# Tuning a nanobody against a bacterial virulence factor domain

A phenylalanine on a strand of the target lies where the starting nanobody's first and third binding loops, CDR1 and CDR3, meet. The target is a bacterial virulence factor domain-containing protein, possibly just one domain of it. All structures and binding outcomes here come from computational prediction, not experiment.

Target: MAHYQVLYWDDIPTQVKAWDEFDEAKVQLDPVFMERVDARAQKEGKIDSASYLGAFKWSDPQEREGEADDVADELKLELEAKYL

Starting nanobody: QVQLVESGGGLVQPGGSLRLSCAASGSYSSISVMGWYRQAPGKQRELVAHITNYDRAYYADSVKGRFTISRDNAKNTVYLQMNSLKPEDTAVYYCNERYLDDSGPGSTKPVIYESWGQGTQVTVSS

Predicted starting complex, target first:
Amino acid sequence: MAHYQVLYWDDIPTQVKAWDEFDEAKVQLDPVFMERVDARAQKEGKIDSASYLGAFKWSDPQEREGEADDVADELKLELEAKYL
Amino acid sequence: QVQLVESGGGLVQPGGSLRLSCAASGSYSSISVMGWYRQAPGKQRELVAHITNYDRAYYADSVKGRFTISRDNAKNTVYLQMNSLKPEDTAVYYCNERYLDDSGPGSTKPVIYESWGQGTQVTVSS
Repeated sequence: MAHYQVLYWDDIPTQVKAWDEFDEAKVQLDPVFMERVDARAQKEGKIDSASYLGAFKWSDPQEREGEADDVADELKLELEAKYL
Repeated sequence: QVQLVESGGGLVQPGGSLRLSCAASGSYSSISVMGWYRQAPGKQRELVAHITNYDRAYYADSVKGRFTISRDNAKNTVYLQMNSLKPEDTAVYYCNERYLDDSGPGSTKPVIYESWGQGTQVTVSS
């Protein structure tokens, strides 16, 4: 049983972190997601560093069966399939 | 605590070039913005350029086309290539980093930290 959180910039997912009793893992989503973040930040005028960084938020923790590494990789693929 | 060390400033003639470097030491973060600010005597500190971990760069209008910011994430180092320098570019140039800290498992509110370098003087004069 692992716990995980997704890092969003507003509503755009960018990373997954997962942890269990033994390990922790963090994976970056496909580079296109950060390209979308940066494009939206420019469009919305969130170009100063405080506004840009202030829009990042971790989701509430959720649970999924599996080890941290496997859960992080699985979530990455699911999010990429959903939004690419 | 991140410490920032600038280098590369100096005296140069109008039309010349300089390359500034800023190395960060301490904890690394995968989400940060590094940049350069400058302050001339009697003026407020102003943004020159900044760049994300993912190479999205932003420039002040006064330096667009003349200055280029770049970043080496493996070394946590930011560079500013300054070309076609003008006397109005004379200032102390400060490196800045703002970064997210992971507040630990279960937290939803990232903490934003900020660090400044001590500054490096750039003087453009005949």

Numbering runs sequentially along each chain, without an antibody scheme. Each round mutates the running best nanobody and is judged against it.

## Round 1

Tyr54Ala, in CDR2, is predicted to leave binding about the same. Tyrosine packs on the target's Gln28 and Met34 and hydrogen-bonds to Gln28, whereas alanine only grazes the nearby helix. New packing by the binder's Thr52 and Arg56 may compensate.

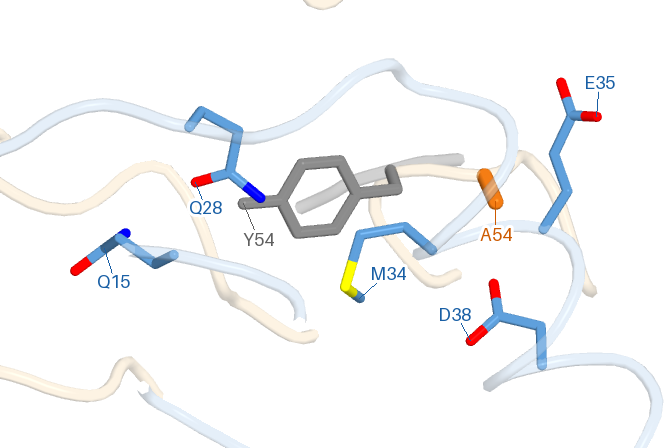
Tyr54Ala near the target's Gln28 and Met34, with the old side chain gray, the new one orange and target residues blue. Throughout, dashed lines are the polar contacts of just the one model drawn; the text counts only contacts that most of the models share.

## Round 2

Pairing Tyr54Ala with Arg98Lys in CDR3 also makes little predicted difference. Alanine now rests on the target's Glu35 and Asp38. Lysine keeps arginine's packing on the target's Ser49 but lacks its hydrogen bond.

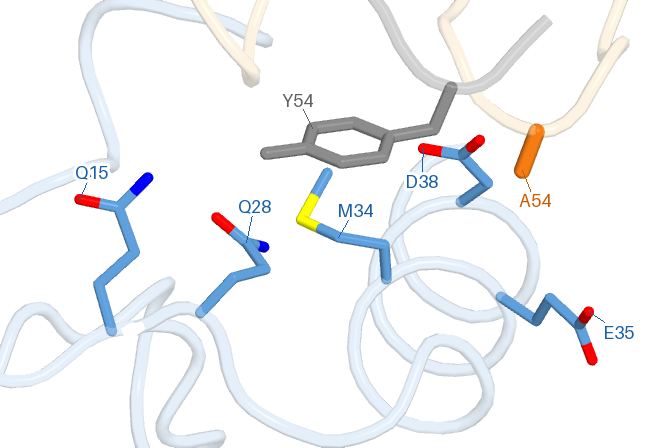
Tyr54Ala with the target's Gln28, Glu35 and Asp38.

## Round 3

With Leu100His and Gly106Pro, both in CDR3, the nanobody is predicted to bind worse. Leucine had packed on the target's Leu53 and Phe56, and glycine's backbone had hydrogen-bonded to its Gln5. The variant has no reliable pose; either a polar ring on that hydrophobic patch or a stiffened loop could be responsible.

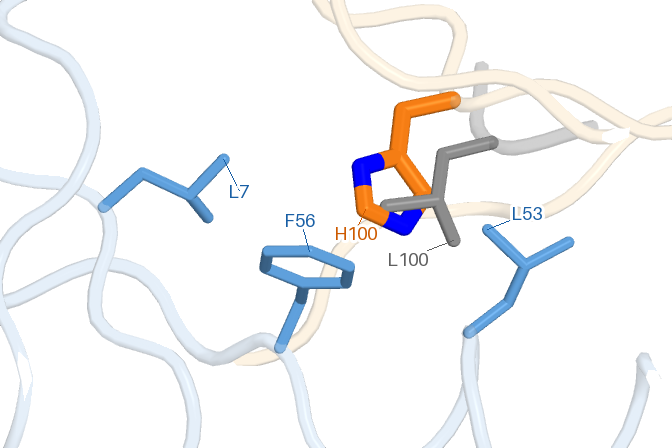
Leu100His beside the target's Leu7, Leu53 and Phe56.

## Round 4

Lys109Arg has no clear effect on predicted binding. Neither side chain at this CDR3 position keeps steady contact with the target, and the charge is preserved.

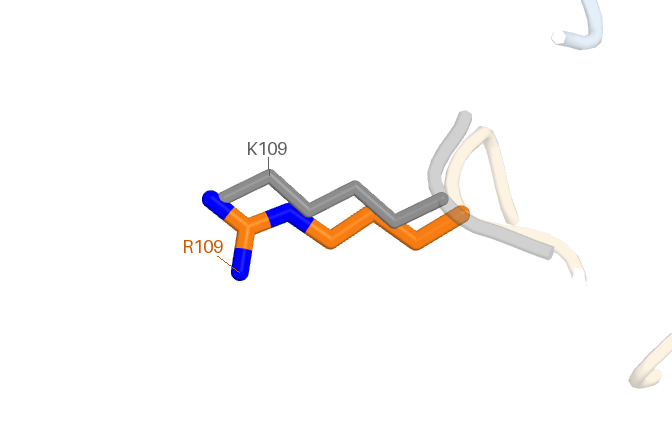
Lys109Arg, with no target residue close enough to draw.

## Round 5

Gly104Asn, also in CDR3, leaves the prediction essentially level. Both residues merely brush the target's Lys17, while the binder's Asp102 trades its salt bridge with that lysine for a backbone hydrogen bond.

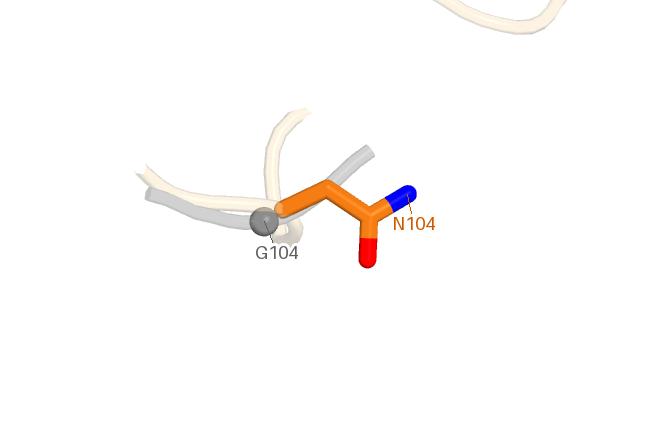
Gly104Asn, with no target residue within drawing range.

## Round 6

Ser30Asp in CDR1 and Thr52Trp in CDR2 together are predicted to bind worse. Serine had hydrogen-bonded to the target's Gln15, and threonine had packed on its Tyr52. Without a dependable pose for the variant, the added charge and the added bulk remain equally suspect.

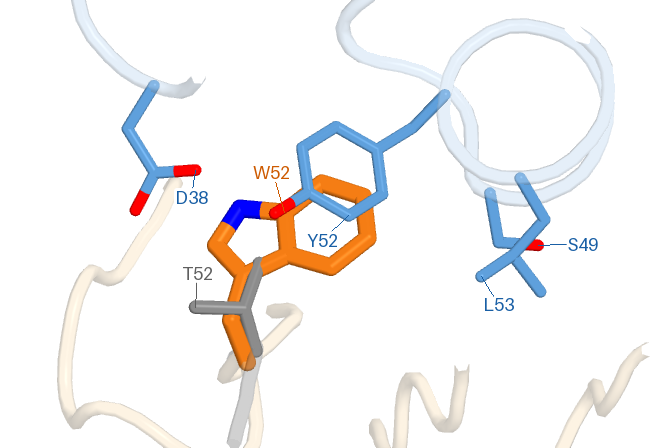
Thr52Trp laid onto the earlier design's pose, near the target's Asp38 and Tyr52.

## Round 7

Arg56Thr in CDR2, combined with Arg98Lys, is predicted to bind better, and the pair becomes the running best. Threonine replaces arginine's salt bridge to the target's Asp38 with a hydrogen bond and still packs there. Lysine loses the hydrogen bond to the target's Ser49 but packs on both Ser49 and Leu53. A short hydroxyl side chain may meet the aspartate with less loss of freedom than a long arginine, although neither mutation is tested alone.

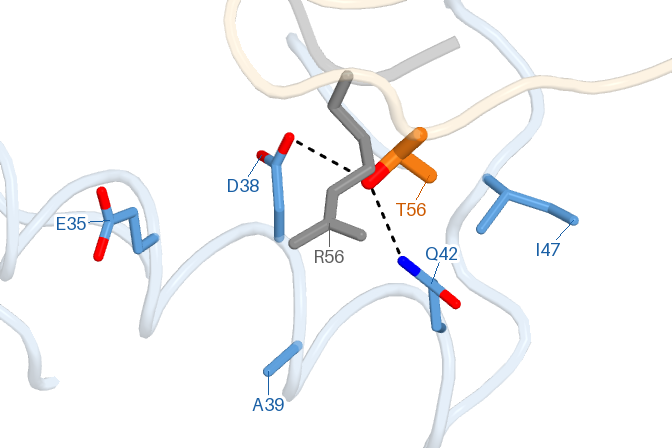
Arg56Thr facing the target's Asp38 and Gln42.

## Round 8

Leu100Phe is predicted to bind far worse. Leucine's packing on the target's Leu53 and Phe56 gives way to no trustworthy pose at all. Since phenylalanine is also hydrophobic, shape probably matters here: a flat, rigid ring may not fit where a branched chain does.

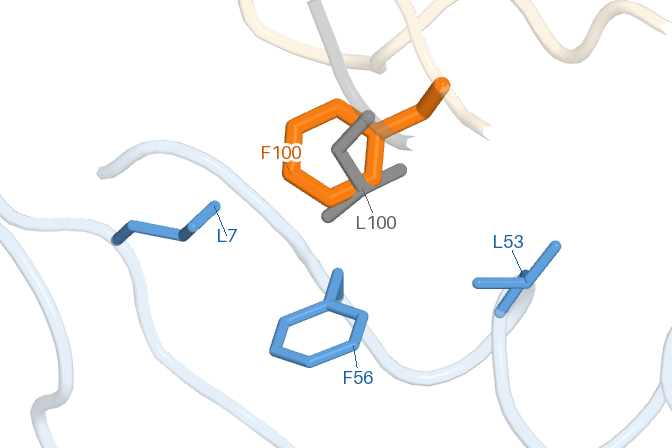
Leu100Phe with the target's Leu7, Leu53 and Phe56.

## Round 9

The combination of Tyr58Trp in CDR2 and Leu100Pro is predicted to bind worse. Tryptophan extends tyrosine's contact with the target's Ile47 to Asp38 and Tyr52. Proline holds the target's Leu53 but loses Phe56, and the binder's Gly104 loses a backbone hydrogen bond to the target's Lys17. The CDR3 losses are a plausible cause, but tryptophan cannot be cleared.

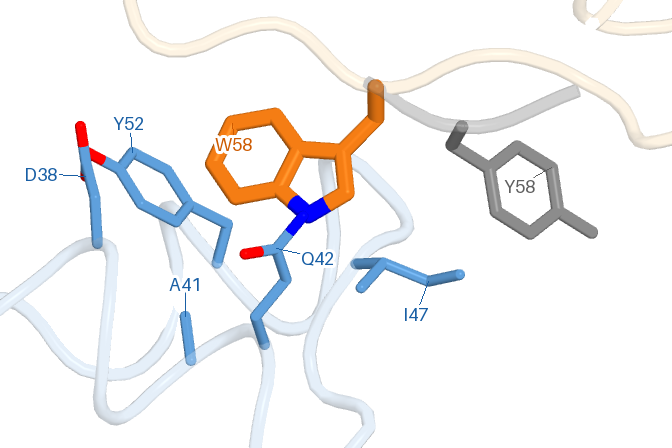
Tyr58Trp near the target's Asp38, Ile47 and Tyr52.

## Round 10

Predicted binding holds steady with Pro110Ile. Both CDR3 residues pack on the target's Phe56, Lys57 and Trp58, so either nonpolar side chain seems to serve. The binder's Thr108 swaps a backbone hydrogen bond with Trp58 for packing.

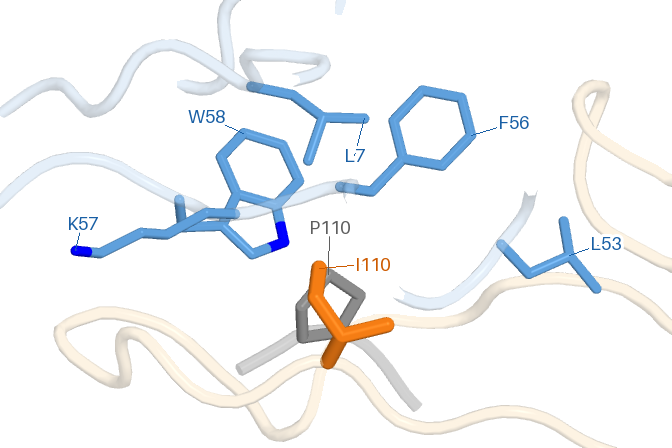
Pro110Ile against the target's Phe56, Lys57 and Trp58.

## Round 11

Pro105Lys, in CDR3, is predicted to bind about as well. Lysine retains proline's packing on the target's Trp19 and forms a salt bridge with its Glu24. The binder's Asp102 meanwhile loses its bridge to the target's Lys17, perhaps cancelling any gain.

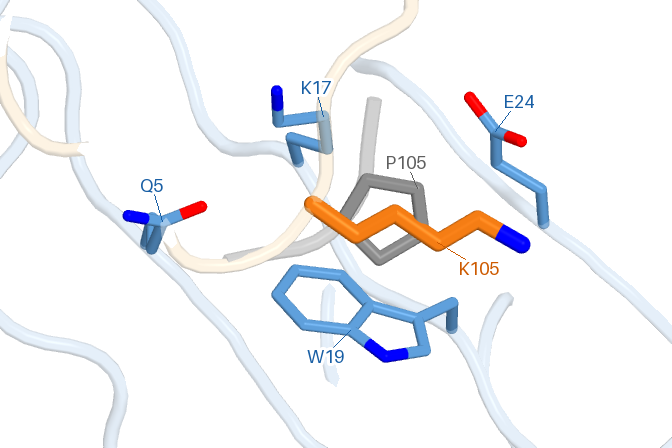
Pro105Lys beside the target's Trp19 and Glu24.

## Round 12

For Gly106Ala, the prediction is worse binding. Alanine keeps the backbone hydrogen bond to the target's Gln5 and adds packing on its Trp58. However, the binder's Ser107 loses its own backbone bond to Gln5, and Asp102 loses its salt bridge. The loop may need glycine's flexibility, which would also fit the result with proline in round 3.

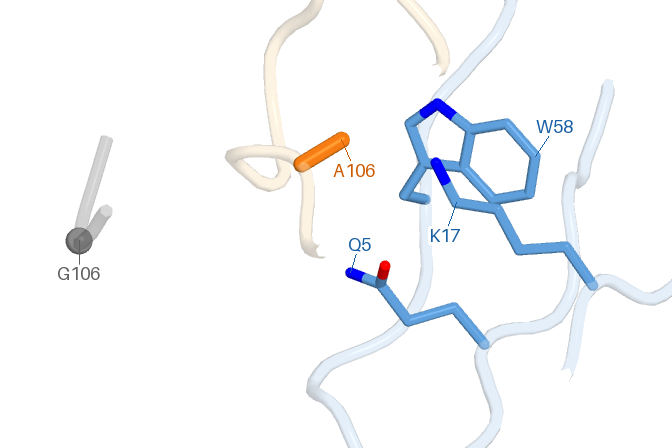
Gly106Ala near the target's Gln5 and Trp58, with the old binder laid onto the new pose.

## Round 13

Leu100Trp yields a design predicted to bind far worse. As with phenylalanine, no credible pose emerges to replace leucine's fit against the target's Leu53 and Phe56. This strengthens the inference that the patch accommodates rings poorly.

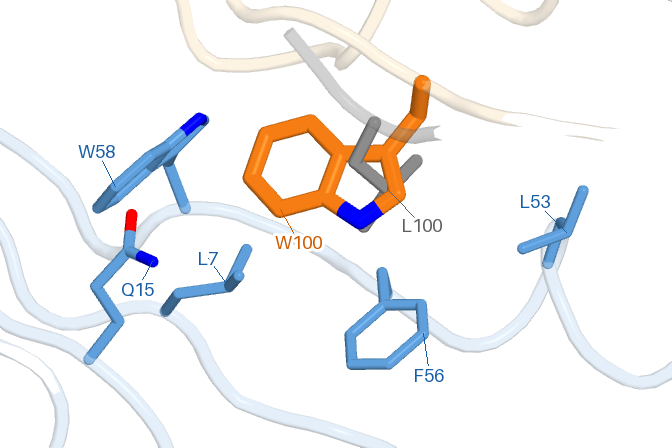
Leu100Trp among the target's Leu7, Leu53, Phe56 and Trp58.

## Round 14

Thr52Phe scarcely moves predicted binding. Phenylalanine keeps threonine's packing on the target's Asp38 and Tyr52 and reaches Ile47. The binder's Thr52 and Thr56 hydrogen bonds to Asp38 both disappear, but its Asn53 gains bonds to the target's Asp38 and Tyr52, apparently an even trade.

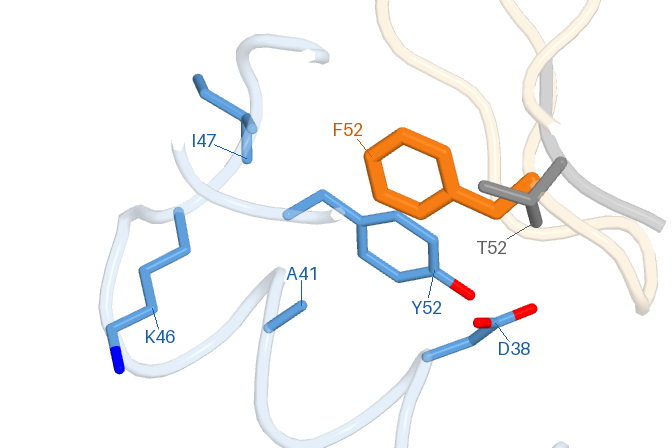
Thr52Phe with the target's Asp38, Ile47 and Tyr52.

## Round 15

Pro105Ile and Ser107Asp, both in CDR3, leave predicted binding roughly unchanged. Isoleucine still packs on the target's Trp19, though no longer on Glu24. Aspartate preserves the hydrogen bond to the target's Gln5, as befits a contact made through the backbone.

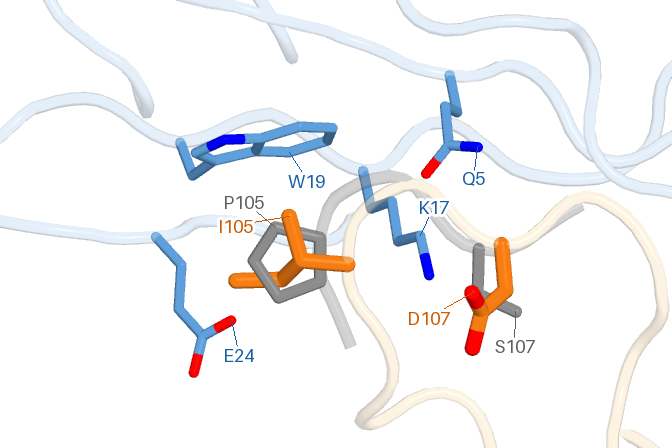
Pro105Ile and Ser107Asp near the target's Gln5, Trp19 and Glu24.

## Round 16

Ser30Phe is predicted to bind better and joins the running best. Serine's hydrogen bonds to the target's Gln15 and Gln28 are replaced by packing on Gln28. Water competes readily for such bonds, so covering the glutamine with a broad ring may be worth more.

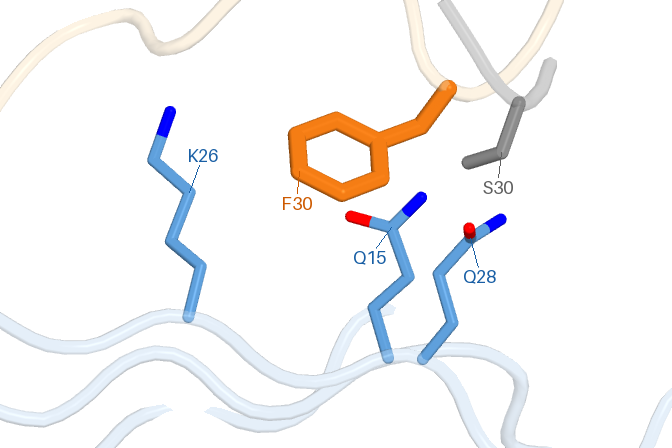
Ser30Phe beside the target's Gln15, Lys26 and Gln28.

## Round 17

Tyr54Ala, tried on this updated design, is predicted to bind better and is kept. Tyrosine here packs on the target's Pro31 and Met34, without the Gln28 hydrogen bond it had in round 1, so removing it may cost less. Alanine settles against the target's Met34 and Glu35. The binder's Lys98 gains a hydrogen bond to the target's Ser49, and Tyr58 packs on its Gln42, while Thr56 loses a bond to that glutamine.

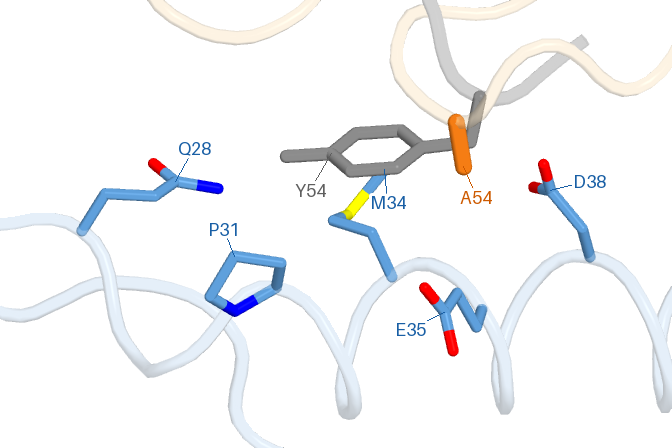
Tyr54Ala near the target's Pro31, Met34 and Glu35.

## What the target wants

The overall best design carries Ser30Phe, Tyr54Ala, Arg56Thr and Arg98Lys. It is predicted to bind far better than the start, with moderate confidence in the modelled interface.

Final nanobody: QVQLVESGGGLVQPGGSLRLSCAASGSYSFISVMGWYRQAPGKQRELVAHITNADTAYYADSVKGRFTISRDNAKNTVYLQMNSLKPEDTAVYYCNEKYLDDSGPGSTKPVIYESWGQGTQVTVSS

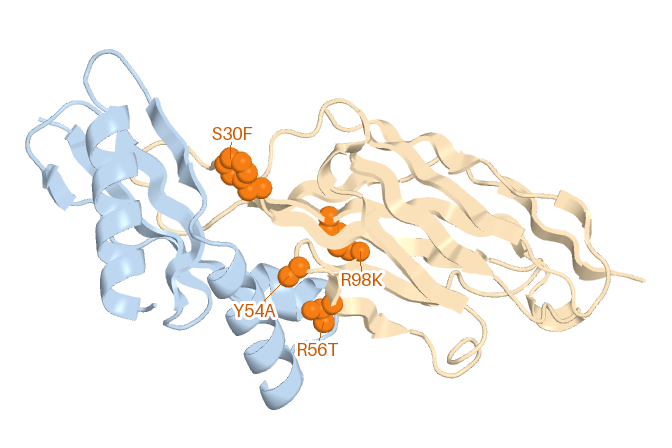
The final complex, with the target pale blue, the binder pale orange and side chains that differ from the start as orange spheres.

The predictions favor nonpolar cover for the target's Leu53 and Phe56, centered on the binder's Leu100 and supported by Ile31, Val33, Pro110 and Ile112. They also favor a flexible Gly106, which with Ser107 offers backbone hydrogen bonds to the target's Gln5.

Around this core, the preferred binder has an aromatic residue at 30 against the target's Gln28 and, in that setting, a small one at 54 against its Met34 and Glu35. Threonines at 52 and 56 hydrogen-bond to the target's Asp38, and lysine at 98 meets its Ser49. Binder positions 52, 104, 105, 107, 109 and 110 tolerate at least some substitution without predicted gain. The changes to avoid are those that replace Leu100, especially with an aromatic ring, or add a side chain at Gly106.